Q: How does a small protein grip a row of helices where exposed aromatic and leucine side chains lie among charged and polar groups? It has to cover the greasy surface without leaving buried polar atoms unpaired. Here the target is a bacterial four helix bundle protein, and the starting design is a 72-residue minibinder.

Target: MPHAFDKLEVWKRSFNLTLRIYLEFEKYPIYALREQILRSSLSIPSNIAEGAERSSNKDFIRFLHIAKGSSAELRTQLMLVEKLNNHSSKTVTEMIKELNEISSMLHGLIERLKQQL

Starting design: MSDAEFLRVFLRIVENNPRDVFPVAKIFVREMLRENRGDPEIKELARRVIEVLKEKGYSPEVVEFLESLANQ

Backbone model:
């Protein structure tokens, strides 16, 4: 049974974060890191949406684990940006905080879905 | 950030990463059109996004649905 992923708070927050990351980073000068940041950011909401369209909770959980992995990957990439700039920017720091919250929300959703198996 | 600016960013994402956006494209474009009923700028931007999705091989059934919504 498909899930209404567009009503999921974690999807909404991850998608909004993707758009903000594109605005912030699409002209970032280090090409390889930029490419990884943009791809990782889009992967989070995309995997939540794809998993929610699957008919089983087991499949949904699998895609949510992929999304959670992408959130950790993106967080690492943003931490690298901070180190390369030799200081933290407020914008990047806030994005990292949002990723921590998104990761926690993904974990909670996974645990709730496991209870339904 | 305005909904028009969100759509412009999304257009760039679709142009550069079409398959990655396919899972979210229907919902995003639909919600932009619903939240901005009667806004000609939003309708024009949404039509541009839909056309790129179509060119990139997005589902014909979903494309038709979104086109219908953008044209009402």

A: Each substitution shifts that balance, and each trial is compared with the best design so far. Every structure and binding outcome here is computed, not measured.

Q: Trial 1 is F6Y+R12S+V21A. Binder F6 rests on target L19, R12 forms a salt bridge with target E26, and V21 meets target L42. What happens?

A: The set is predicted to be tolerated, and the starting design stays. Y6 touches target N16 and L19, the salt bridge disappears, and A21 only grazes L42. Gains elsewhere, such as binder F28 against target W11, may offset the losses.

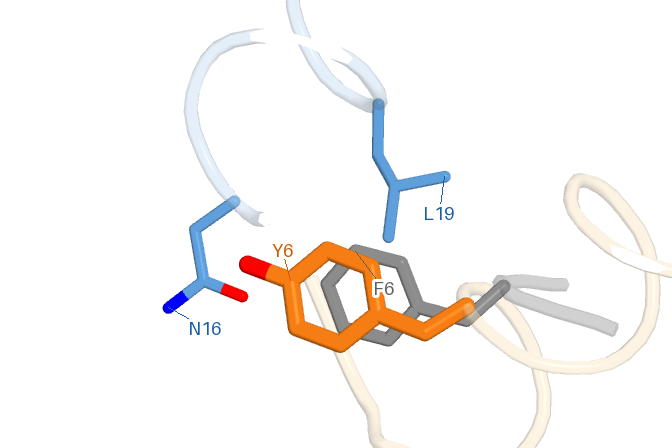
F6Y beside target N16 and L19, with the old side chain gray, the new one orange and target residues blue. Here and below, any dashes link polar atoms that lie close in one sampled model; the text goes by what most predictions agree on, which may be fewer bonds.

Q: Trial 2 is I27V alone, shortening a side chain that lies against target F5 and D6.

A: Predicted affinity is about unchanged, so it is not kept. V27 meets target W11 and A49 instead, apparently an even exchange.

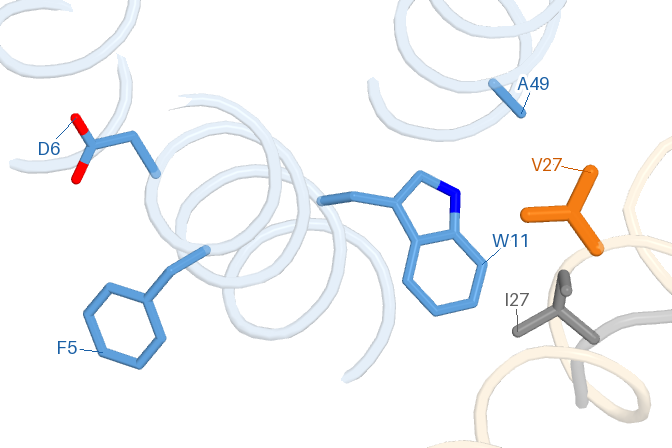
I27V with target F5, D6, W11 and A49.

Q: What about trial 3, E5L+F10M+V21A? Binder E5 has no steady partner, F10 meets target F15, and V21 meets target L42.

A: Predicted affinity falls. The model cannot place the binder reliably, so new contacts are unknown. Losing the aromatic pairing with F15 is a plausible cause, but it is not isolated.

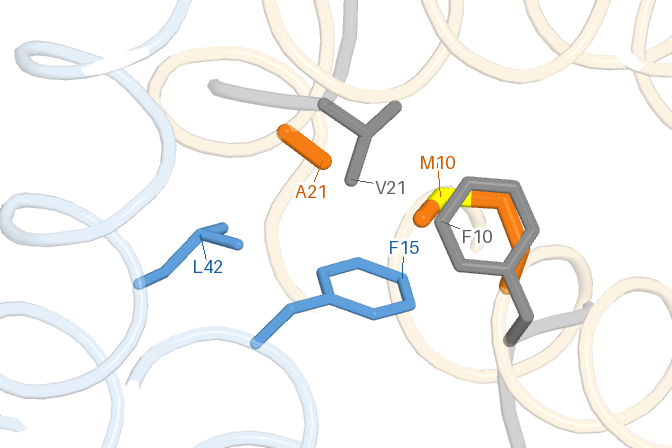
F10M and V21A with target F15 and L42.

Q: Trial 4 is N16H+N17F+I27V. Binder N16 makes no lasting contact, loop residue N17 brushes target Y22, and I27 lies on target F5 and D6.

A: This is predicted to be advantageous, and all three carry forward. F17 settles against Y22, V27 meets target W11 and A49, and H16 remains free. Since I27V alone changes little, the new ring at 17 may be helping by covering more surface.

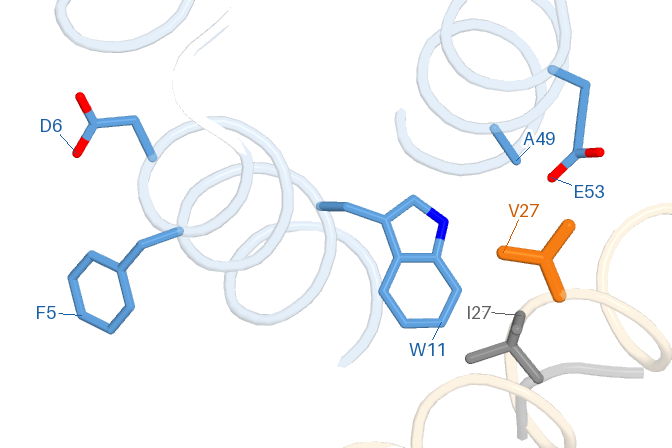
I27V with target F5, D6, W11, A49 and E53.

Q: Trial 5 is V9L+F10N+V27T. Binder V9 touches target L19 and L23, F10 touches target F15, and V27 touches target W11 and A49.

A: The variant is far less likely to bind, by the model, and has no dependable pose. Asparagine and threonine bring polar groups to hydrophobic contacts, where shedding water is probably costly.

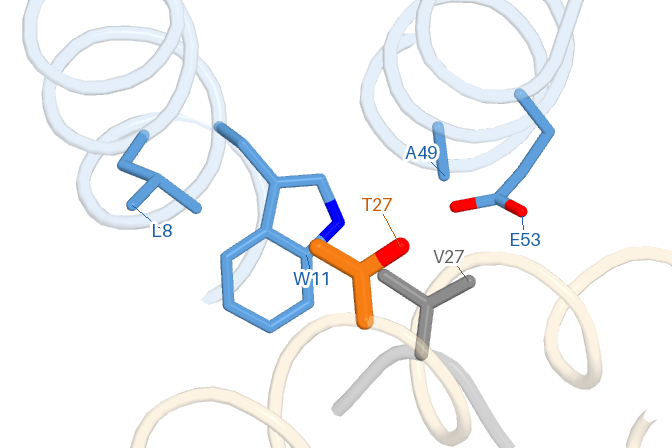
V27T with target L8, W11, A49 and E53.

Q: And trial 6, F10L+R12M+P23S? Binder F10 sits on target F15, R12 pairs with target E26, and P23 skims target S46.

A: Predicted affinity decreases sharply, again without a trustworthy placement. Trial 1 tolerates losing R12, so suspicion leans toward F10L, although P23S could contribute.

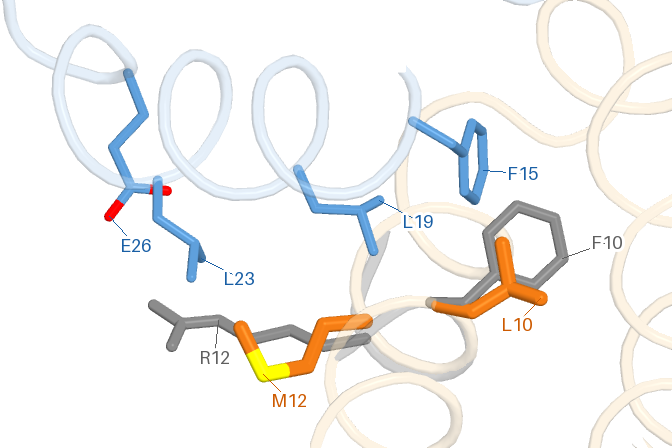
R12M and F10L, laid onto the earlier design's pose, with target F15, L19, L23 and E26.

Q: Trial 7 is F6S. In the best design so far, that ring lies against target N16 and L19.

A: Predicted affinity rises greatly, and S6 is kept. Serine hardly reaches L19, but binder M1 now covers it, H16 hydrogen-bonds to target E35, and F17 reaches target L42. Removing bulk may let the binder seat better, which fits the lack of gain with tyrosine in trial 1.

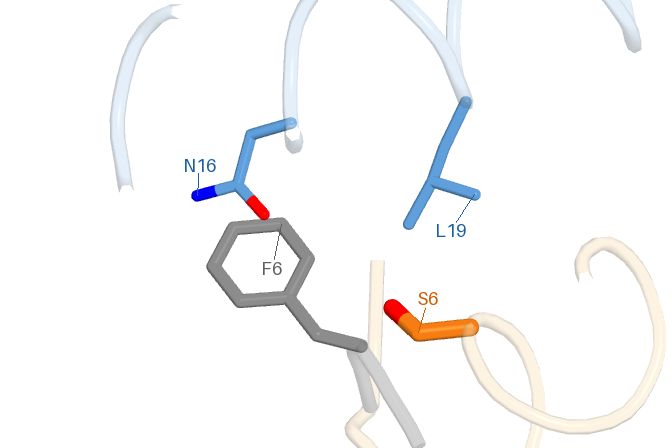
F6S with target N16 and L19.

Q: Trial 8 is D20E+V24N+V27I. Binder D20 has a salt bridge to target R39 and a backbone hydrogen bond to target S46. V24 contacts target W11, F15 and P45, and V27 contacts W11.

A: The combination is predicted to be damaging. E20 loses its partners, N24 hydrogen-bonds to the S46 backbone, and I27 meets target A49 and E53. The binder's second helix seems to slip away from W11, perhaps because longer glutamate cannot hold aspartate's position.

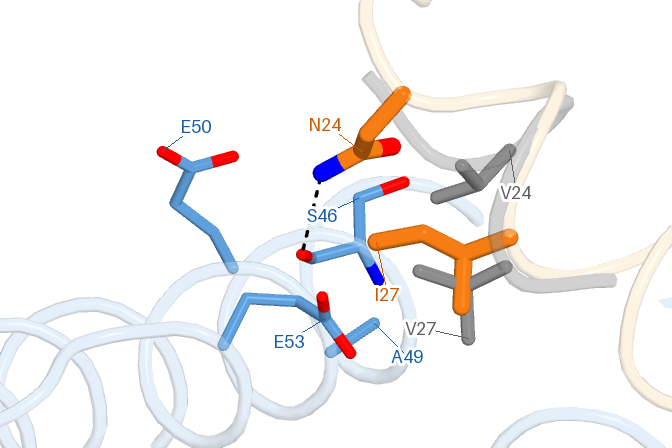
V24N and V27I, with the old binder laid onto the new pose, near target S46, A49, E50 and E53.

Q: Trial 9 is H16Q. The histidine leans on target Y22 and hydrogen-bonds to both Y22 and target E35. How does glutamine compare?

A: It is predicted to be harmful. Q16 keeps the Y22 contacts but not the bond to target E35, and binder F17 leaves target L42. Histidine's rigid ring, with two nitrogens, probably bridges both partners and steadies the adjoining loop.

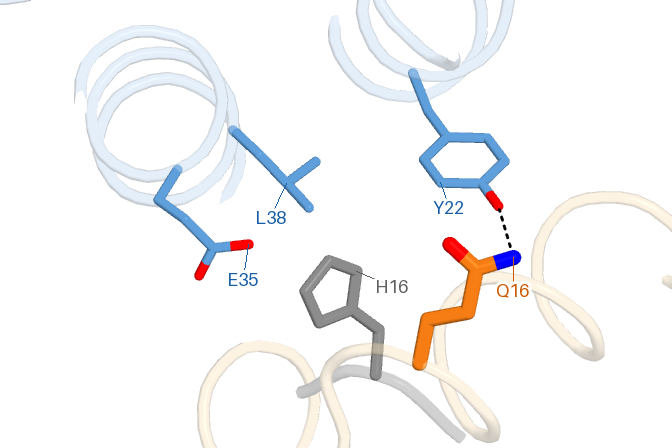
H16Q with target Y22, E35 and L38.

Q: Trial 10 is F17I+V27A+F28M. Binder F17 nestles among target L38, R39 and L42, V27 touches target W11, and F28 touches target W11 and F15.

A: Predicted affinity falls steeply. A27 and M28 retain those partners, but I17 merely brushes target Y22, and binder H16 loses its hydrogen bonds. That points toward the vacated patch around L38 as the cause.

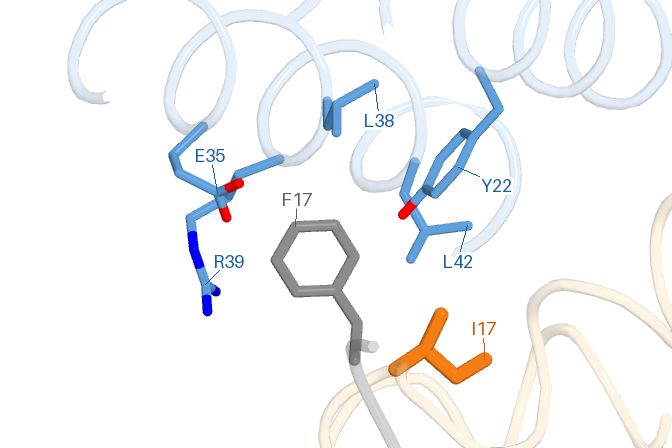
F17I with target Y22, E35, L38, R39 and L42.

Q: In trial 11, E35D shortens the binder glutamate that pairs with target K12. Does that matter?

A: It is predicted to be harmless, though it is not adopted. D35 has no stable contact, suggesting that this salt bridge adds little, as is common where water competes for the charges.

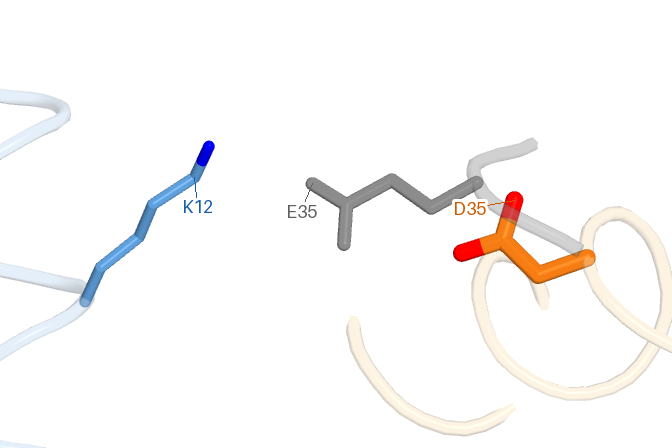
Binder E35D with target K12.

Q: Trial 12 is R12Q+F17L+V24A. Binder R12 engages target Y22 and E26, F17 covers target L38, R39 and L42, and V24 covers target W11, F15 and P45.

A: By the model, this design is much less likely to bind. Q12 disengages, L17 shifts to Y22, and A24 keeps only F15, while binder H16 loses Y22. Several thinned contacts probably add up.

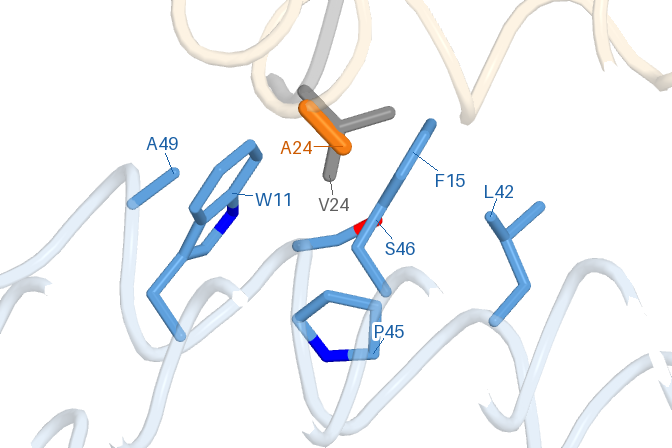
V24A with target W11, F15, L42, P45, S46 and A49.

Q: Trial 13, F10Y, adds a hydroxyl to the ring that meets target F15.

A: That is predicted to be severely damaging. Y10 still lies against F15, so the contacts do not explain it. The hydroxyl might be crowded or buried without a partner.

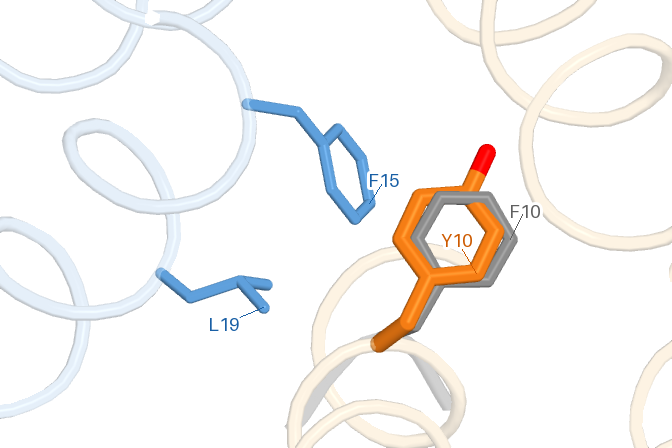
F10Y with target F15 and L19.

Q: Trial 14 is S6K+F17Y+E35K. Binder S6 grazes target L19, F17 sits on target L38, R39 and L42, and binder E35 pairs with target K12.

A: Predicted affinity decreases. K6 lies on L19, and K35 has no partner. Y17 trades L42 for target Y22 and hydrogen-bonds to target E35, which binder H16 releases. Competition for that acid, or renewed bulk at 6, could be responsible.

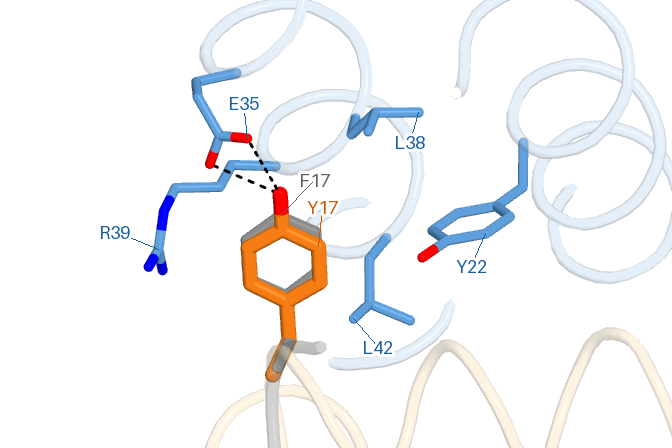
F17Y with target Y22, E35, L38, R39 and L42.

Q: How about trial 15, D20S+P23A+E35M? Binder D20 holds target R39 and S46, P23 also touches S46, and binder E35 pairs with target K12.

A: These are predicted to be very harmful together. S20 and M35 make only glancing contacts, A23 makes none that last, and binder V27 and F28 leave target W11. Losing several attachments at once appears to loosen the second helix.

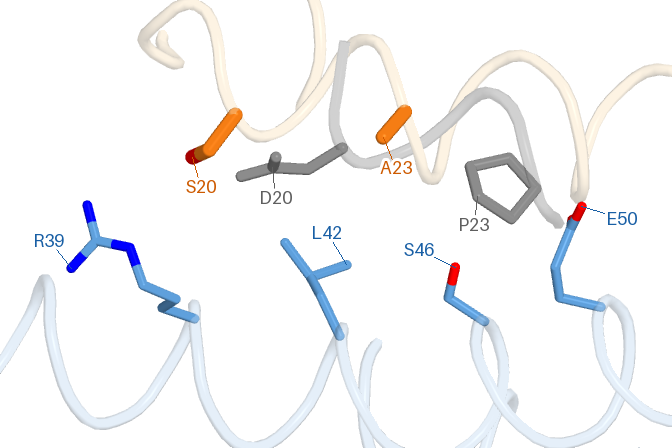
D20S and P23A with target R39, L42, S46 and E50.

Q: Trial 16 is L11A+V24N+V27I. Binder L11 has no steady target contact, V24 meets target W11, F15 and P45, and V27 meets W11.

A: Predicted affinity increases, making this the best design so far. N24 stays against F15 and P45 while hydrogen-bonding to target W11 and S46, including the S46 backbone. I27 spans target W11 and A49, and A11 remains out of contact. Trial 8 shares two of these substitutions, so the amide may pay off only when D20 helps position it, though L11A could also matter.

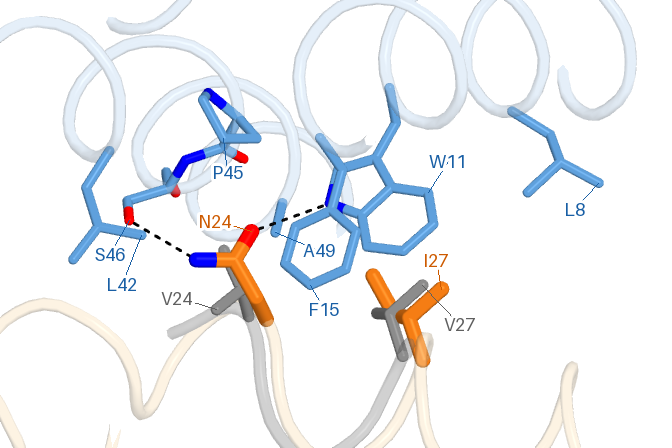
V24N and V27I with target L8, W11, F15, L42, P45, S46 and A49.

Q: Trial 17 is D20R+P23A+E31M. Binder D20 contacts target R39, L42 and S46, P23 rests on S46, and E31 just reaches target K12.

A: Predicted affinity holds roughly level, and nothing carries forward. R20 brings like charge near R39, yet lies along R39 and L42 and preserves the backbone bond to S46. A23 still meets S46, and M31 covers target W11 and K12. Added packing may compensate for the lost salt bridge.

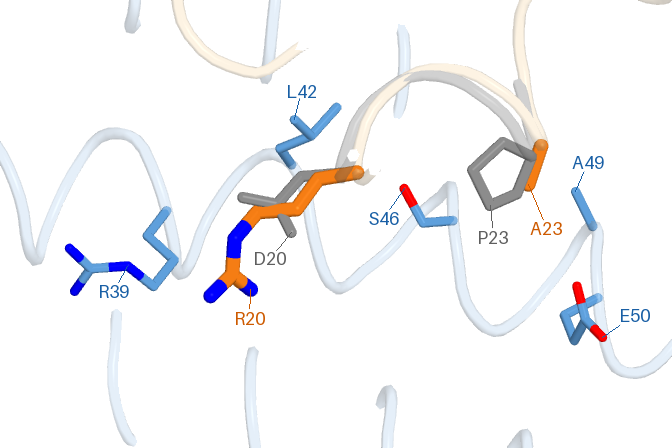
D20R and P23A with target R39, L42, S46, A49 and E50.

Q: Trial 18 is V9I+F17M+I27L. Binder V9 touches target L19, Y22 and L23, F17 touches target L38, R39 and L42, and I27 touches target W11 and A49.

A: The trio is predicted to be tolerated but is not retained. I9 and M17 keep the same partners, while L27 swaps A49 for target L8. Flexible methionine can apparently reach a patch that branched leucine and isoleucine miss at 17.

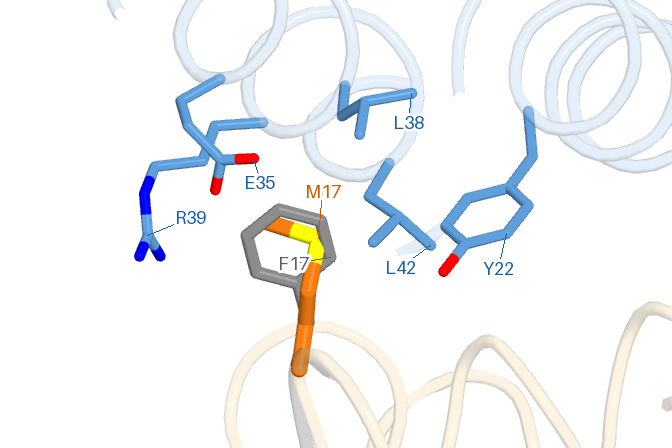
F17M with target Y22, E35, L38, R39 and L42.

Q: Trial 19 is I13L+F17Y+K26R. Binder I13 meets target Y22, F17 covers target L38, R39 and L42, and K26 has no lasting partner.

A: A large fall in predicted affinity follows, and the pose shifts. L13 touches target L19 and Y22, Y17 abandons its patch for Y22, and R26 stays free. Binder V9 and R12 lose Y22. As in trial 14, the hydroxyl may redirect residue 17, but neither trial isolates it.

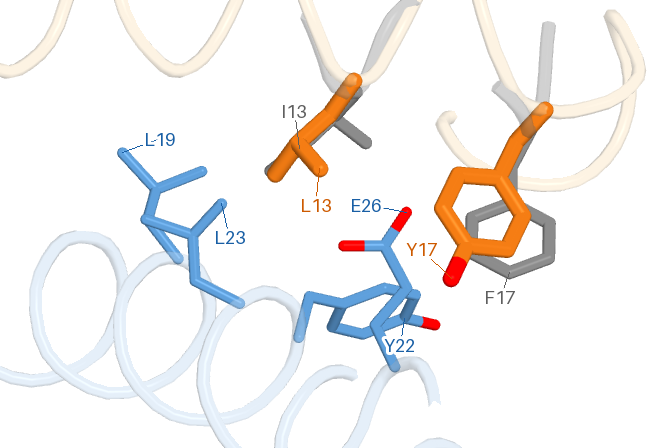
F17Y and I13L, with the old binder laid onto the new pose, near target L19, Y22, L23 and E26.

Q: Which design is best overall?

A: The one from trial 16, carrying F6S+L11A+N16H+N17F+V24N, with position 27 back at isoleucine. By the model, it is far more likely to bind than the start, and its interface is confidently predicted.

Final design: MSDAESLRVFARIVEHFPRDVFPNAKIFVREMLRENRGDPEIKELARRVIEVLKEKGYSPEVVEFLESLANQ

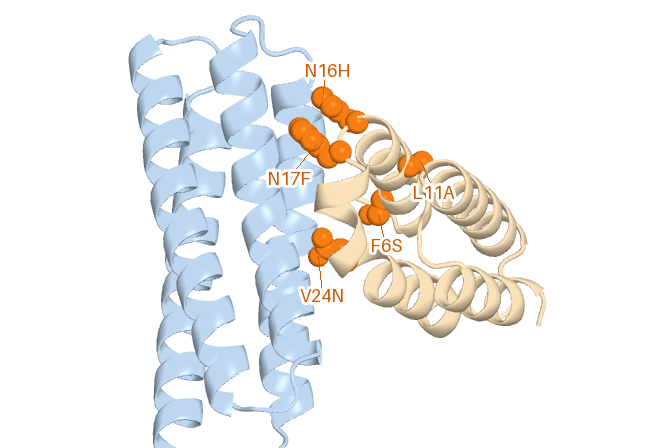
The final complex, with the target pale blue, the binder pale orange and side chains that differ from the start as orange spheres.

Q: So what does this target want from a binder?

A: The predictions favor hydrophobic coverage with well-placed hydrogen bonds. That means phenylalanine at binder position 10 against target F15, aliphatic side chains at 9 and 13 around target Y22, and hydrophobic ones at 27 and 28 over target W11. Position 17 suits phenylalanine or methionine, reaching target L38, R39 and L42.

Among polar residues, they favor a small serine at 6, histidine at 16 bridging target Y22 and E35, and asparagine at 24 where it can reach both target W11 and S46. At 20, keeping the backbone bond to S46 seems more important than charge, and the salt bridges from binder 12 and 35 appear individually dispensable.

They argue most directly against a bulky ring at 6, tyrosine at 10 and glutamine at 16. Combined substitutions also warn against nonaromatic residues at 10, against leucine, isoleucine or tyrosine at 17, and against stripping several contacts from the second helix at once.